Student: The target is PhaC, a PHA synthase from Fusobacteriaceae, with this sequence: MNLKLLAAGAVLASTVSFGAVKPAQFSVLPGVQFGATKYDSVANFSFNLLGAENQNVSGLDVSLVGYRQVNGNFSGFHVALFGLEAFRVNGNMNGVSLALWNDVHGNLNGGTIGVVNTTDGNSVFNLGGVNITKGEATVQLGFVNYAETTKGLQFGFVNATRDLEGVQVGLVNYAANGVLPVLPIVNFRKSF

The starting design is a 63-residue minibinder: VKLNDDGPPTEEDEIILGLIAFPLKLFFPDEVVEEFLNVVFNGRDDEEFEKFFFKFAFYFPNL

In silico complex, binder last:
């Protein structure tokens, strides 16, 4: 009896949508959004003046400046037309983003282009000034590059990794697992 | 500031953080670089990240 009430409560909570999937959005700033709310996901298109907040976002996402928050996953293409934007994804990202600071808390399967590119999970491609991946990175092109594991290429002025399984190219290259931990110009994995 | 959650910072962590910080400190004040690394590696809630981002972005025009 109490288990049936708990099960009914759990079913009601799971079926009470905290948001819906909307095809399109026009946003002035986070919290002033038209077509969707911060509790909604956007499937096809969002145009943001000073940013927006949504759950999952997919398709084409175009901002001018400001702060773009994705609380779930992002799939598709994001661009900040005037560049001065933080683009933050708390889940996984599949696609491409151009912003000043691209911050992905899950895995990045795609690319980020910006002045700062940070990924908490694994990343595939970063192009920017500072590229930081806390997991496994495949390609980092920038001025300062850090990854926990480098599976492919770090190309930059300073490149640092704890576990080099690929190649570093730069003036200062540090690999904690390297034969020579600090090598100028080129560093590569200890063994094949 | 630490690069991973496995206890106190290691010698490798200090080397890596120094290598990241040194080129950035050539262009920015030490306190800005230290706050940046703290935000990136230690994590902050969404509100603290947003505050830092707009502070950080505004700082560039004043350099």
């Amino acid at each position: 009896m109490n288990l049936k009430l708990l099960a009914a409560g759990a079913v009601l909570a799971s079926t009470v949508s905290f948001g819906a999937v909307k095809p399109a959005q026009f946003s002035v700033l986070p919290g002033v959004q038209f077509g969707a709310t911060k509790y909604d996901s956007v499937a096809n298109f969002s145009f943001n003046l000073l940013g927006a907040e949504n759950q999952n976002v997919s398709g084409l996402d175009v901002s001018l400046v400001g702060y773009r928050q994705v609380n779930g996953n992002f799939s598709g293409f994001h661009v900040a037309l005037f560049g001065l934007e933080a683009f933050r994804v708390n889940g996984n990202m599949n696609g491409v983003s151009l912003a000043l600071w691209n911050d992905v808390h899950g895995n990045l399967n795609g690319g980020t282009i910006g002045v700062v590119n940070t990924t908490d999970g694994n990343s595939v491609f970063n192009l920017g000034g500072v590229n930081i991946t806390k997991g496994e990175a495949t390609v980092q092109l920038g001025f300062v590059n850090y990854a926990e594991t480098t599976k492919g290429l770090q190309f930059g002025f300073v490149n640092a990794t704890r576990d080099l399984e690929g190649v570093q190219v730069g003036l200062v290259n540090y690999a904690a697992n390297g034969v020579l931990p600090v090598l100028p110009i080129v560093n590569f994995r200890k063994s094949f | 500031v630490k690069l991973n959650d496995d206890g106190p910072p290691t010698e490798e962590d200090e080397i890596i953080l120094g290598l990241i910080a040194f080129p950035l400190k050539l262009f920015f004040p030490d306190e800005v670089v230290e706050e940046f690394l703290n935000v990136v590696f230690n994590g902050r809630d969404d509100e603290e990240f947003e505050k830092f981002f707009f502070k950080f972005a505004f700082y560039f025009p004043n350099l």

What is the site like?

Tutor: It is mostly a surface of strands, where aromatic target residues such as Trp101, Tyr146 and Tyr174 lie among aliphatic ones and the charged Arg88 and Arg162. The binder meets it with three helices and their adjoining loops. All structures and binding outcomes here are computational estimates, and none has been measured.

Student: With the starting design as the parent sequence, what does F52L do?

Tutor: The variant is expected to bind about as well as its parent. Phe52, in the binder's third helix, rests against target Trp101, and leucine keeps that contact, so an aromatic ring seems unnecessary here. The parent sequence stays unchanged.

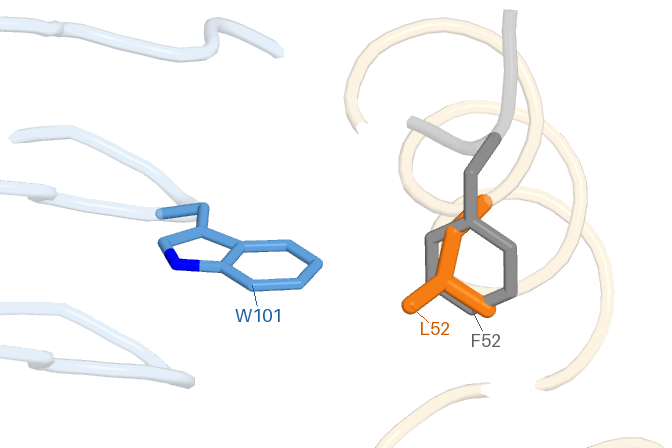
F52L beside target Trp101, with the old side chain in gray, the new one in orange and the target residue in blue. These views use one predicted model apiece and draw its polar contacts as dashes; the discussion ignores those that don't recur across predictions.

Student: What about L19I/I20K/F49Y?

Tutor: This is expected to be a far weaker binder. In the parent's first helix, Leu19 touches target Tyr174, and Ile20 meets Val144 and Tyr146. Binder Phe49, in the third helix, nestles among target Tyr67, Ala86, Arg88, Trp101 and Asp103. The variant cannot be placed reliably on the target, so its contacts are unknown. Burying a charged lysine is a plausible cost, but no substitution can be singled out, and all are dropped.

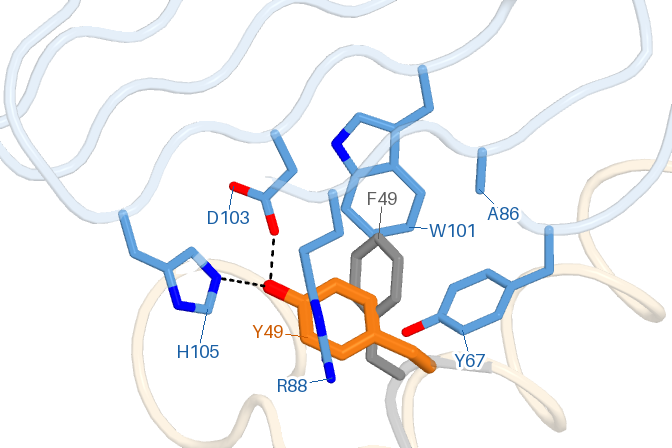
F49Y with target Tyr67, Ala86, Arg88, Trp101, Asp103 and His105.

Student: How does I15K/R44H/E50P fare?

Tutor: It is expected to be a stronger binder and becomes the parent sequence. Each position keeps its partner: Lys15 in the first helix lies against target Tyr174, His44 in a loop retains a backbone hydrogen bond to target Arg88, and Pro50 in the third helix touches target Tyr67. Binder Phe41 also gains a backbone hydrogen bond to target Lys134, and binder Phe53 reaches target Leu84. These additions may help, but the credit belongs to the combination.

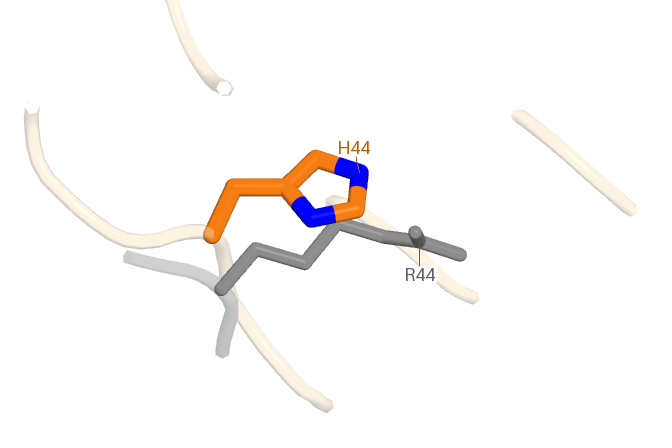
R44H, with no target residue near enough to be drawn.

Student: What happens with D46M?

Tutor: A weaker binder is expected, so Asp46 stays. This binder loop residue forms a salt bridge with target Arg88, hydrogen-bonds to Asn90 and touches Gln69. Methionine only grazes that polar patch, and losing the carboxylate probably costs more than the new contacts nearby repay.

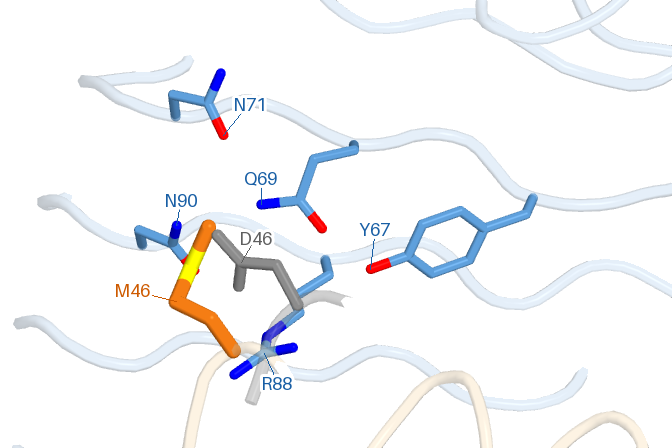
D46M with target Tyr67, Gln69, Asn71, Arg88 and Asn90.

Student: And I16G?

Tutor: That variant is expected to be a much weaker binder and is discarded. Ile16, in the first helix, sits against target Tyr146 and Tyr174, which glycine hardly reaches. Binder Leu3 also loses Tyr146, and binder Asp46 no longer rests on target Gln69. Glycine probably leaves a hydrophobic gap and may also destabilize the helix.

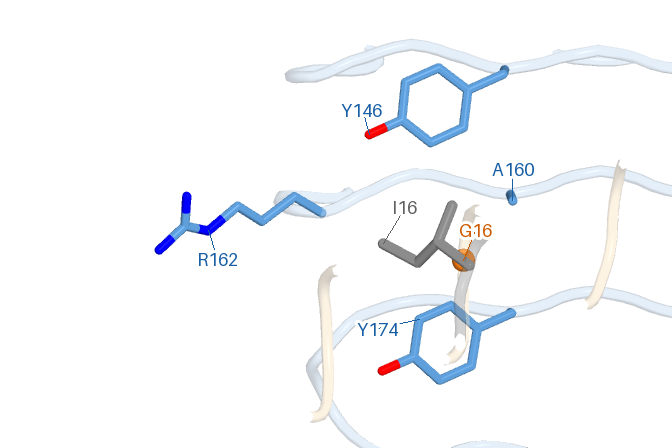
I16G with target Tyr146, Ala160, Arg162 and Tyr174.

Student: What does P61L do?

Tutor: It is expected to give a stronger binder, and it joins the parent sequence. Pro61, late in the third helix, has no consistent target contact, whereas leucine reaches target Leu84, which binder Phe53 now leaves. Among other shifts, binder Phe56 gains target Leu100, while Phe41 loses its backbone hydrogen bond. Leucine may help both by offering hydrophobic surface and by suiting a helix better than proline.

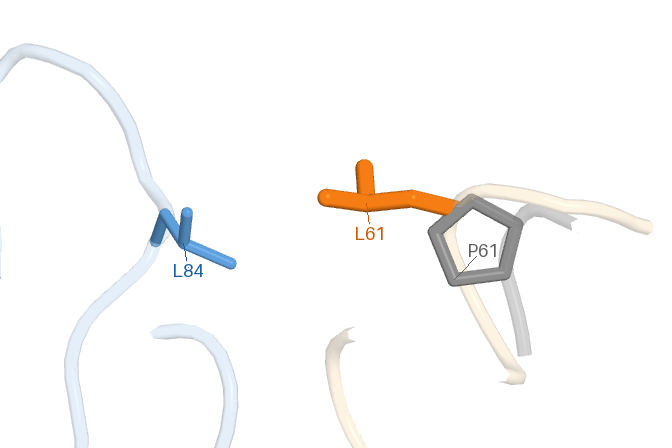
P61L beside target Leu84.

Student: What about F22S?

Tutor: Predicted binding is essentially unchanged. Neither side chain at this first-helix position engages the target steadily, which may explain the tolerance. Binder Lys15 and Leu24 pick up contacts without evident benefit, and the parent keeps Phe22.

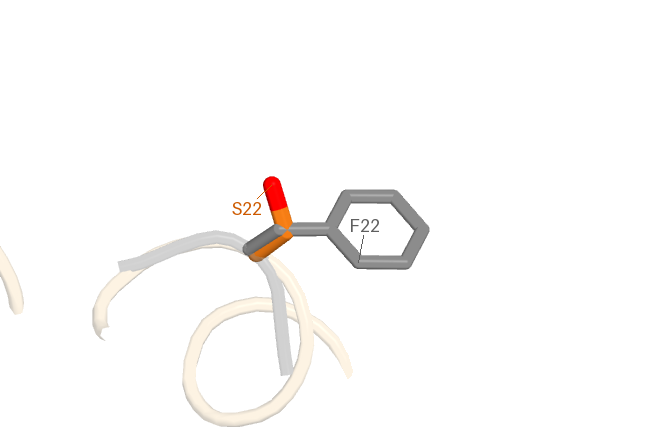
F22S, with no target residue close enough to show.

Student: How does N38Q compare?

Tutor: It is expected to be a comparable binder. Asn38, in the second helix, has no lasting contact with the target, and lengthening the amide side chain creates none. The substitution is not carried forward.

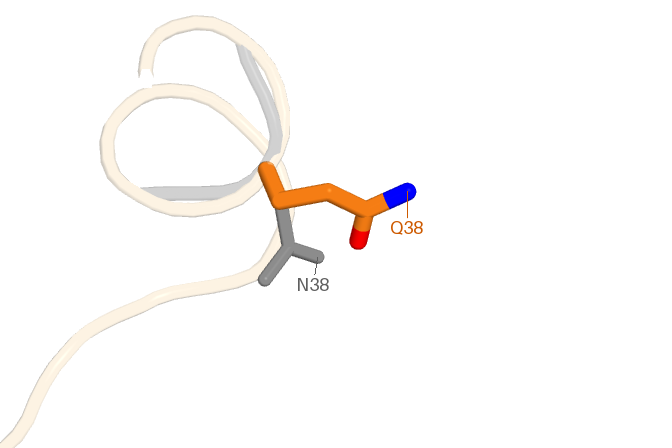
N38Q, with no target residue within drawing range.

Student: What happens with F53Y?

Tutor: Binding is expected to stay about level. Phe53, in the third helix, lies against target Glu85, Ala86, Leu100 and Trp101. Tyrosine adds hydrogen bonds to the backbone of target Leu84 and Glu85 but loses Leu100. A hydroxyl must give up water to form such bonds, so the net gain may be negligible. Phe53 remains.

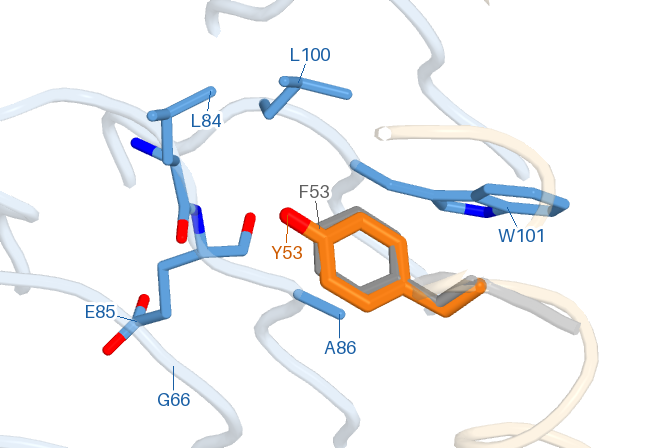
F53Y with target Gly66, Leu84, Glu85, Ala86, Leu100 and Trp101.

Student: And its neighbor, F54L?

Tutor: The variant is expected to be neither stronger nor weaker as a binder. Phe54 touches target Gly66, while leucine finds no steady partner, and binder Asp46 loses its hydrogen bond to target Asn90. Those contacts appear dispensable, and the parent sequence stands.

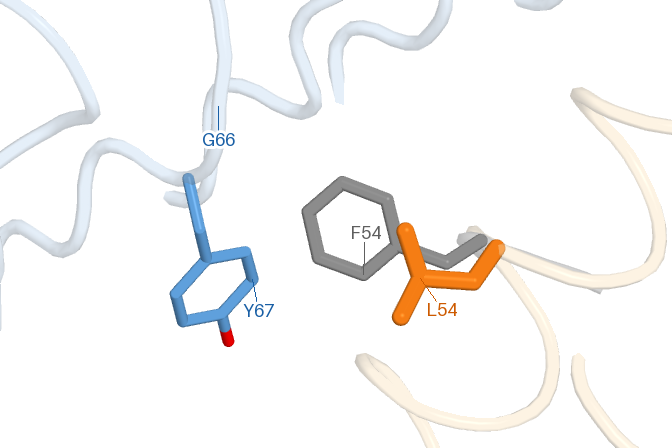
F54L beside target Gly66 and Tyr67.

Student: What does L3A do?

Tutor: Little change in binding is expected. In the current parent, Leu3 of the opening loop only brushes target Arg162, so there seems little to lose when alanine falls out of contact. Leu3 is retained.

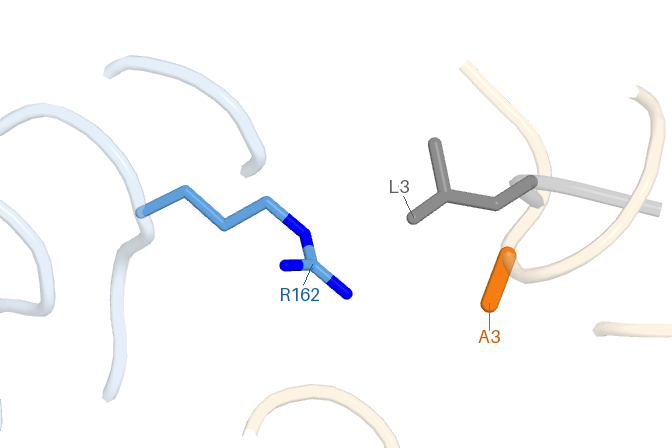
L3A beside target Arg162.

Student: How does D13E/K15L/F41H fare?

Tutor: This is expected to be a weaker binder and is set aside. In the first helix, Glu13 preserves the salt bridge to target Arg162, and Leu15 meets target Tyr174 more fully than lysine does. In the second helix, however, Phe41 lies against target Ile132 and Tyr146, and histidine trades that for a backbone hydrogen bond to Lys134. Binder Val40 also loses target Trp101 and Thr118. Disrupted packing there is a likely cause, although F41H is not tested alone.

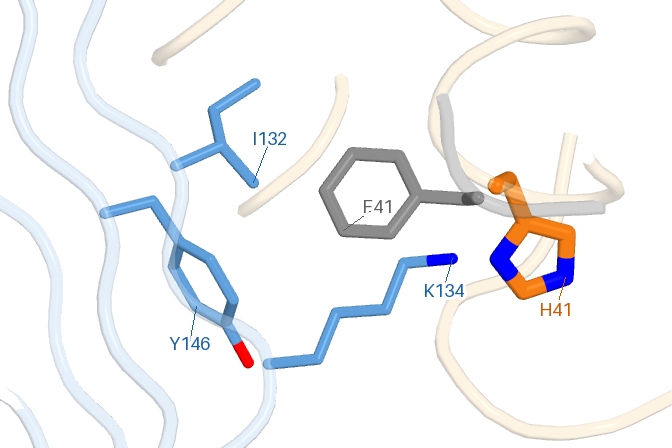
F41H with target Ile132, Lys134 and Tyr146.

Student: What about L19K?

Tutor: The expectation is a weaker binder, so Leu19 stays in the first helix. Lysine still touches target Tyr174, but binder Glu12 loses its salt bridge to target Arg162 while gaining a hydrogen bond to Tyr174. A charge may be unwelcome near target Val158 and Val172, though the contacts do not settle the cause.

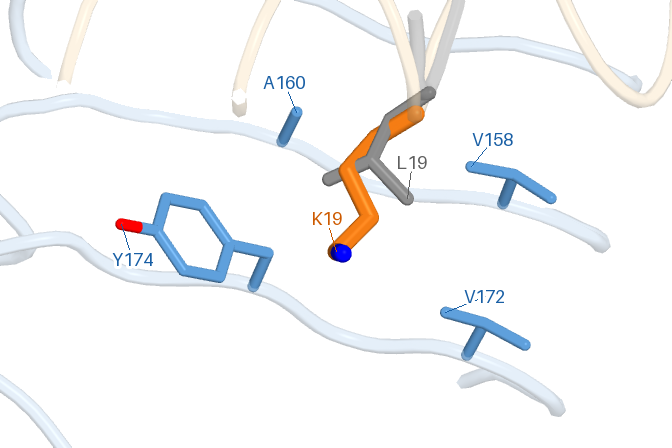
L19K with target Val158, Ala160, Val172 and Tyr174.

Student: What happens with F49L?

Tutor: It is expected to bind much like the parent, which keeps Phe49. Leucine holds on to target Arg88 and Trp101, gives up Tyr67 and Ala86, and adds Asp103. A smaller hydrophobic side chain apparently suffices at this third-helix position.

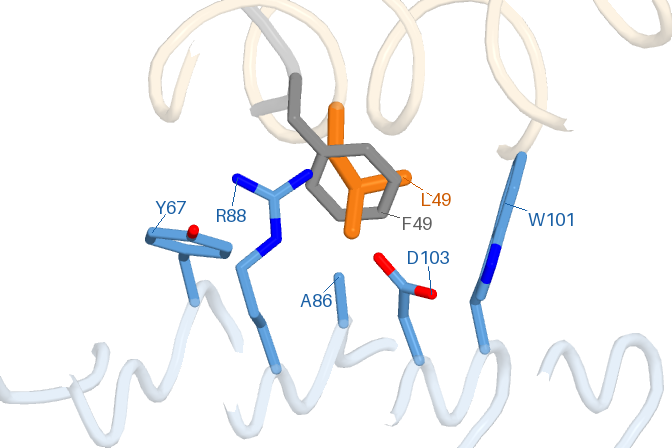
F49L with target Tyr67, Ala86, Arg88, Trp101 and Asp103.

Student: And V40Y?

Tutor: A far weaker binder is expected. Val40, in the second helix, fits against target Trp101, Thr118 and Ile132, with a backbone hydrogen bond to Lys134. Tyrosine keeps most of this and adds hydrogen bonds to target Asp120 and the Thr119 backbone, but loses Trp101. Binder His44, Asp46 and Phe54 lose contacts too. The ring may be too bulky for the binder to seat as before, so Val40 stays.

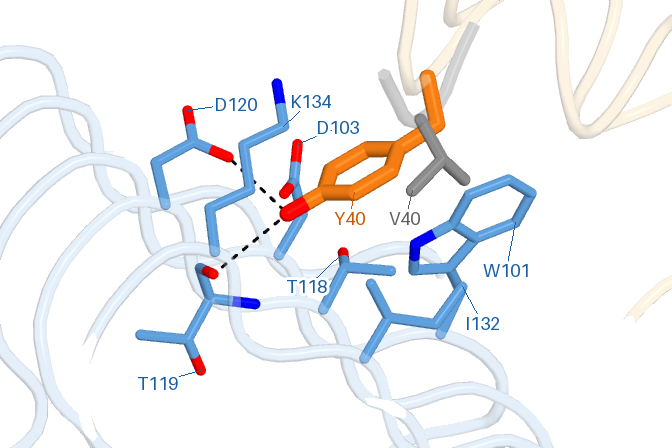
V40Y with target residues including Trp101, Thr118, Thr119, Asp120, Ile132 and Lys134.

Student: How does P9E compare?

Tutor: It is expected to be a stronger binder and becomes the parent sequence. Neither residue at this loop position contacts the target steadily. Binder Val1 now rests on target Tyr146 and makes a backbone hydrogen bond to it, while binder His44 and Asp46 lose hydrogen bonds. Replacing proline may let the opening loop settle differently, but no direct contact explains the gain.

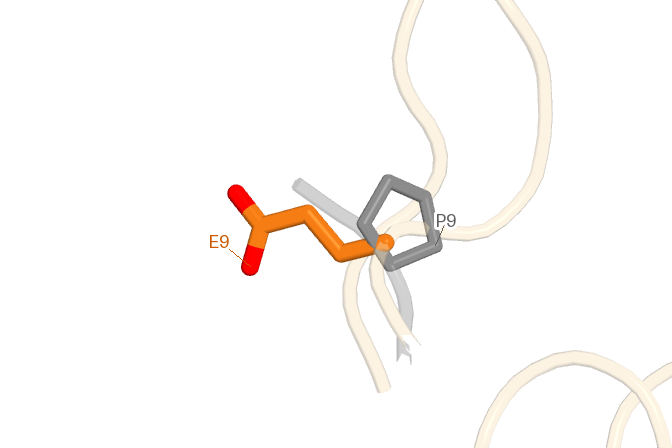
P9E, with no target residue near enough to appear.

Student: What does F53A do?

Tutor: Predicted binding is about the same, and Phe53 is kept. Alanine retains only target Trp101, and binder Phe56 and Phe60 lose target Leu100, while Leu61 loses Leu84. Binder Asp46 gains hydrogen bonds to target Tyr67 and Gln69, which might compensate, but the contacts do not fully explain the tolerance.

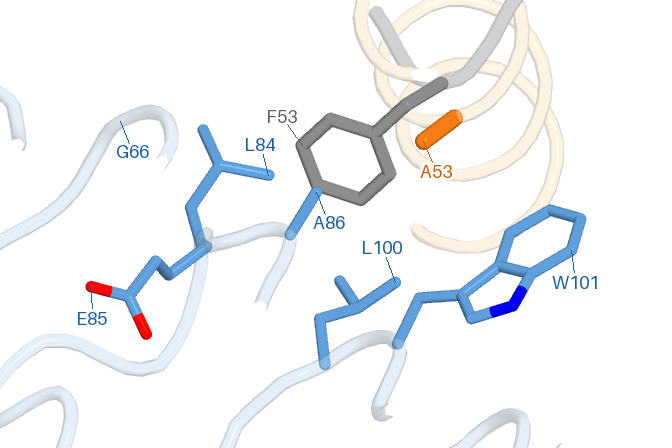
F53A with target Gly66, Leu84, Glu85, Ala86, Leu100 and Trp101.

Student: Which design comes out best overall?

Tutor: The one carrying P9E/I15K/R44H/E50P/P61L. It is expected to be a far stronger binder than the start, and its interface is predicted with confidence. Its sequence is: VKLNDDGPETEEDEKILGLIAFPLKLFFPDEVVEEFLNVVFNGHDDEEFPKFFFKFAFYFLNL

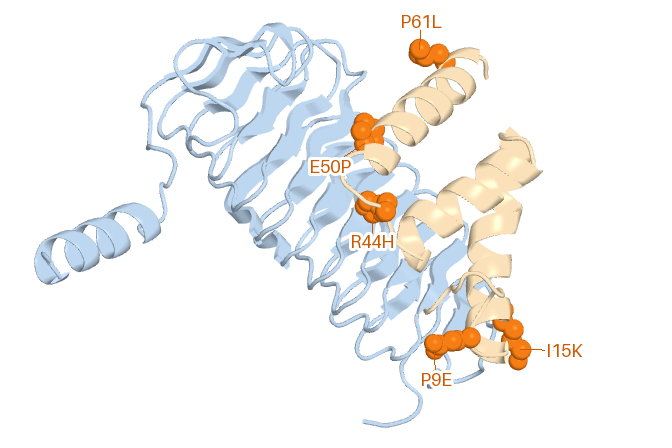
The whole final complex, with the target in pale blue, the binder in pale orange and the side chains that differ from the start as orange spheres.

Student: So what does this target want from a binder?

Tutor: The predictions favor closely fitted hydrophobic side chains on the first two helices: Ile16 and Leu19 against the target's Tyr146 and Tyr174 patch, a compact Val40 beside target Trp101, and probably Phe41 against target Ile132. They also favor Asp46 opposite target Arg88. Binder Glu12 and Asp13 pair with target Arg162, though their charges are never removed by a substitution.

In the third helix, the predictions favor Leu61 reaching target Leu84, while binder positions 49, 52, 53 and 54 each tolerate a smaller side chain when changed singly. Glutamate is preferred to proline at binder position 9, and Lys15, His44 and Pro50 are supported only as a set.

They argue against glycine at binder position 16, lysine at 19, a bulky tyrosine at 40 and methionine in place of the acid at 46. Added hydrogen bonds do not reliably improve predicted binding, especially when hydrophobic fit is given up to make them.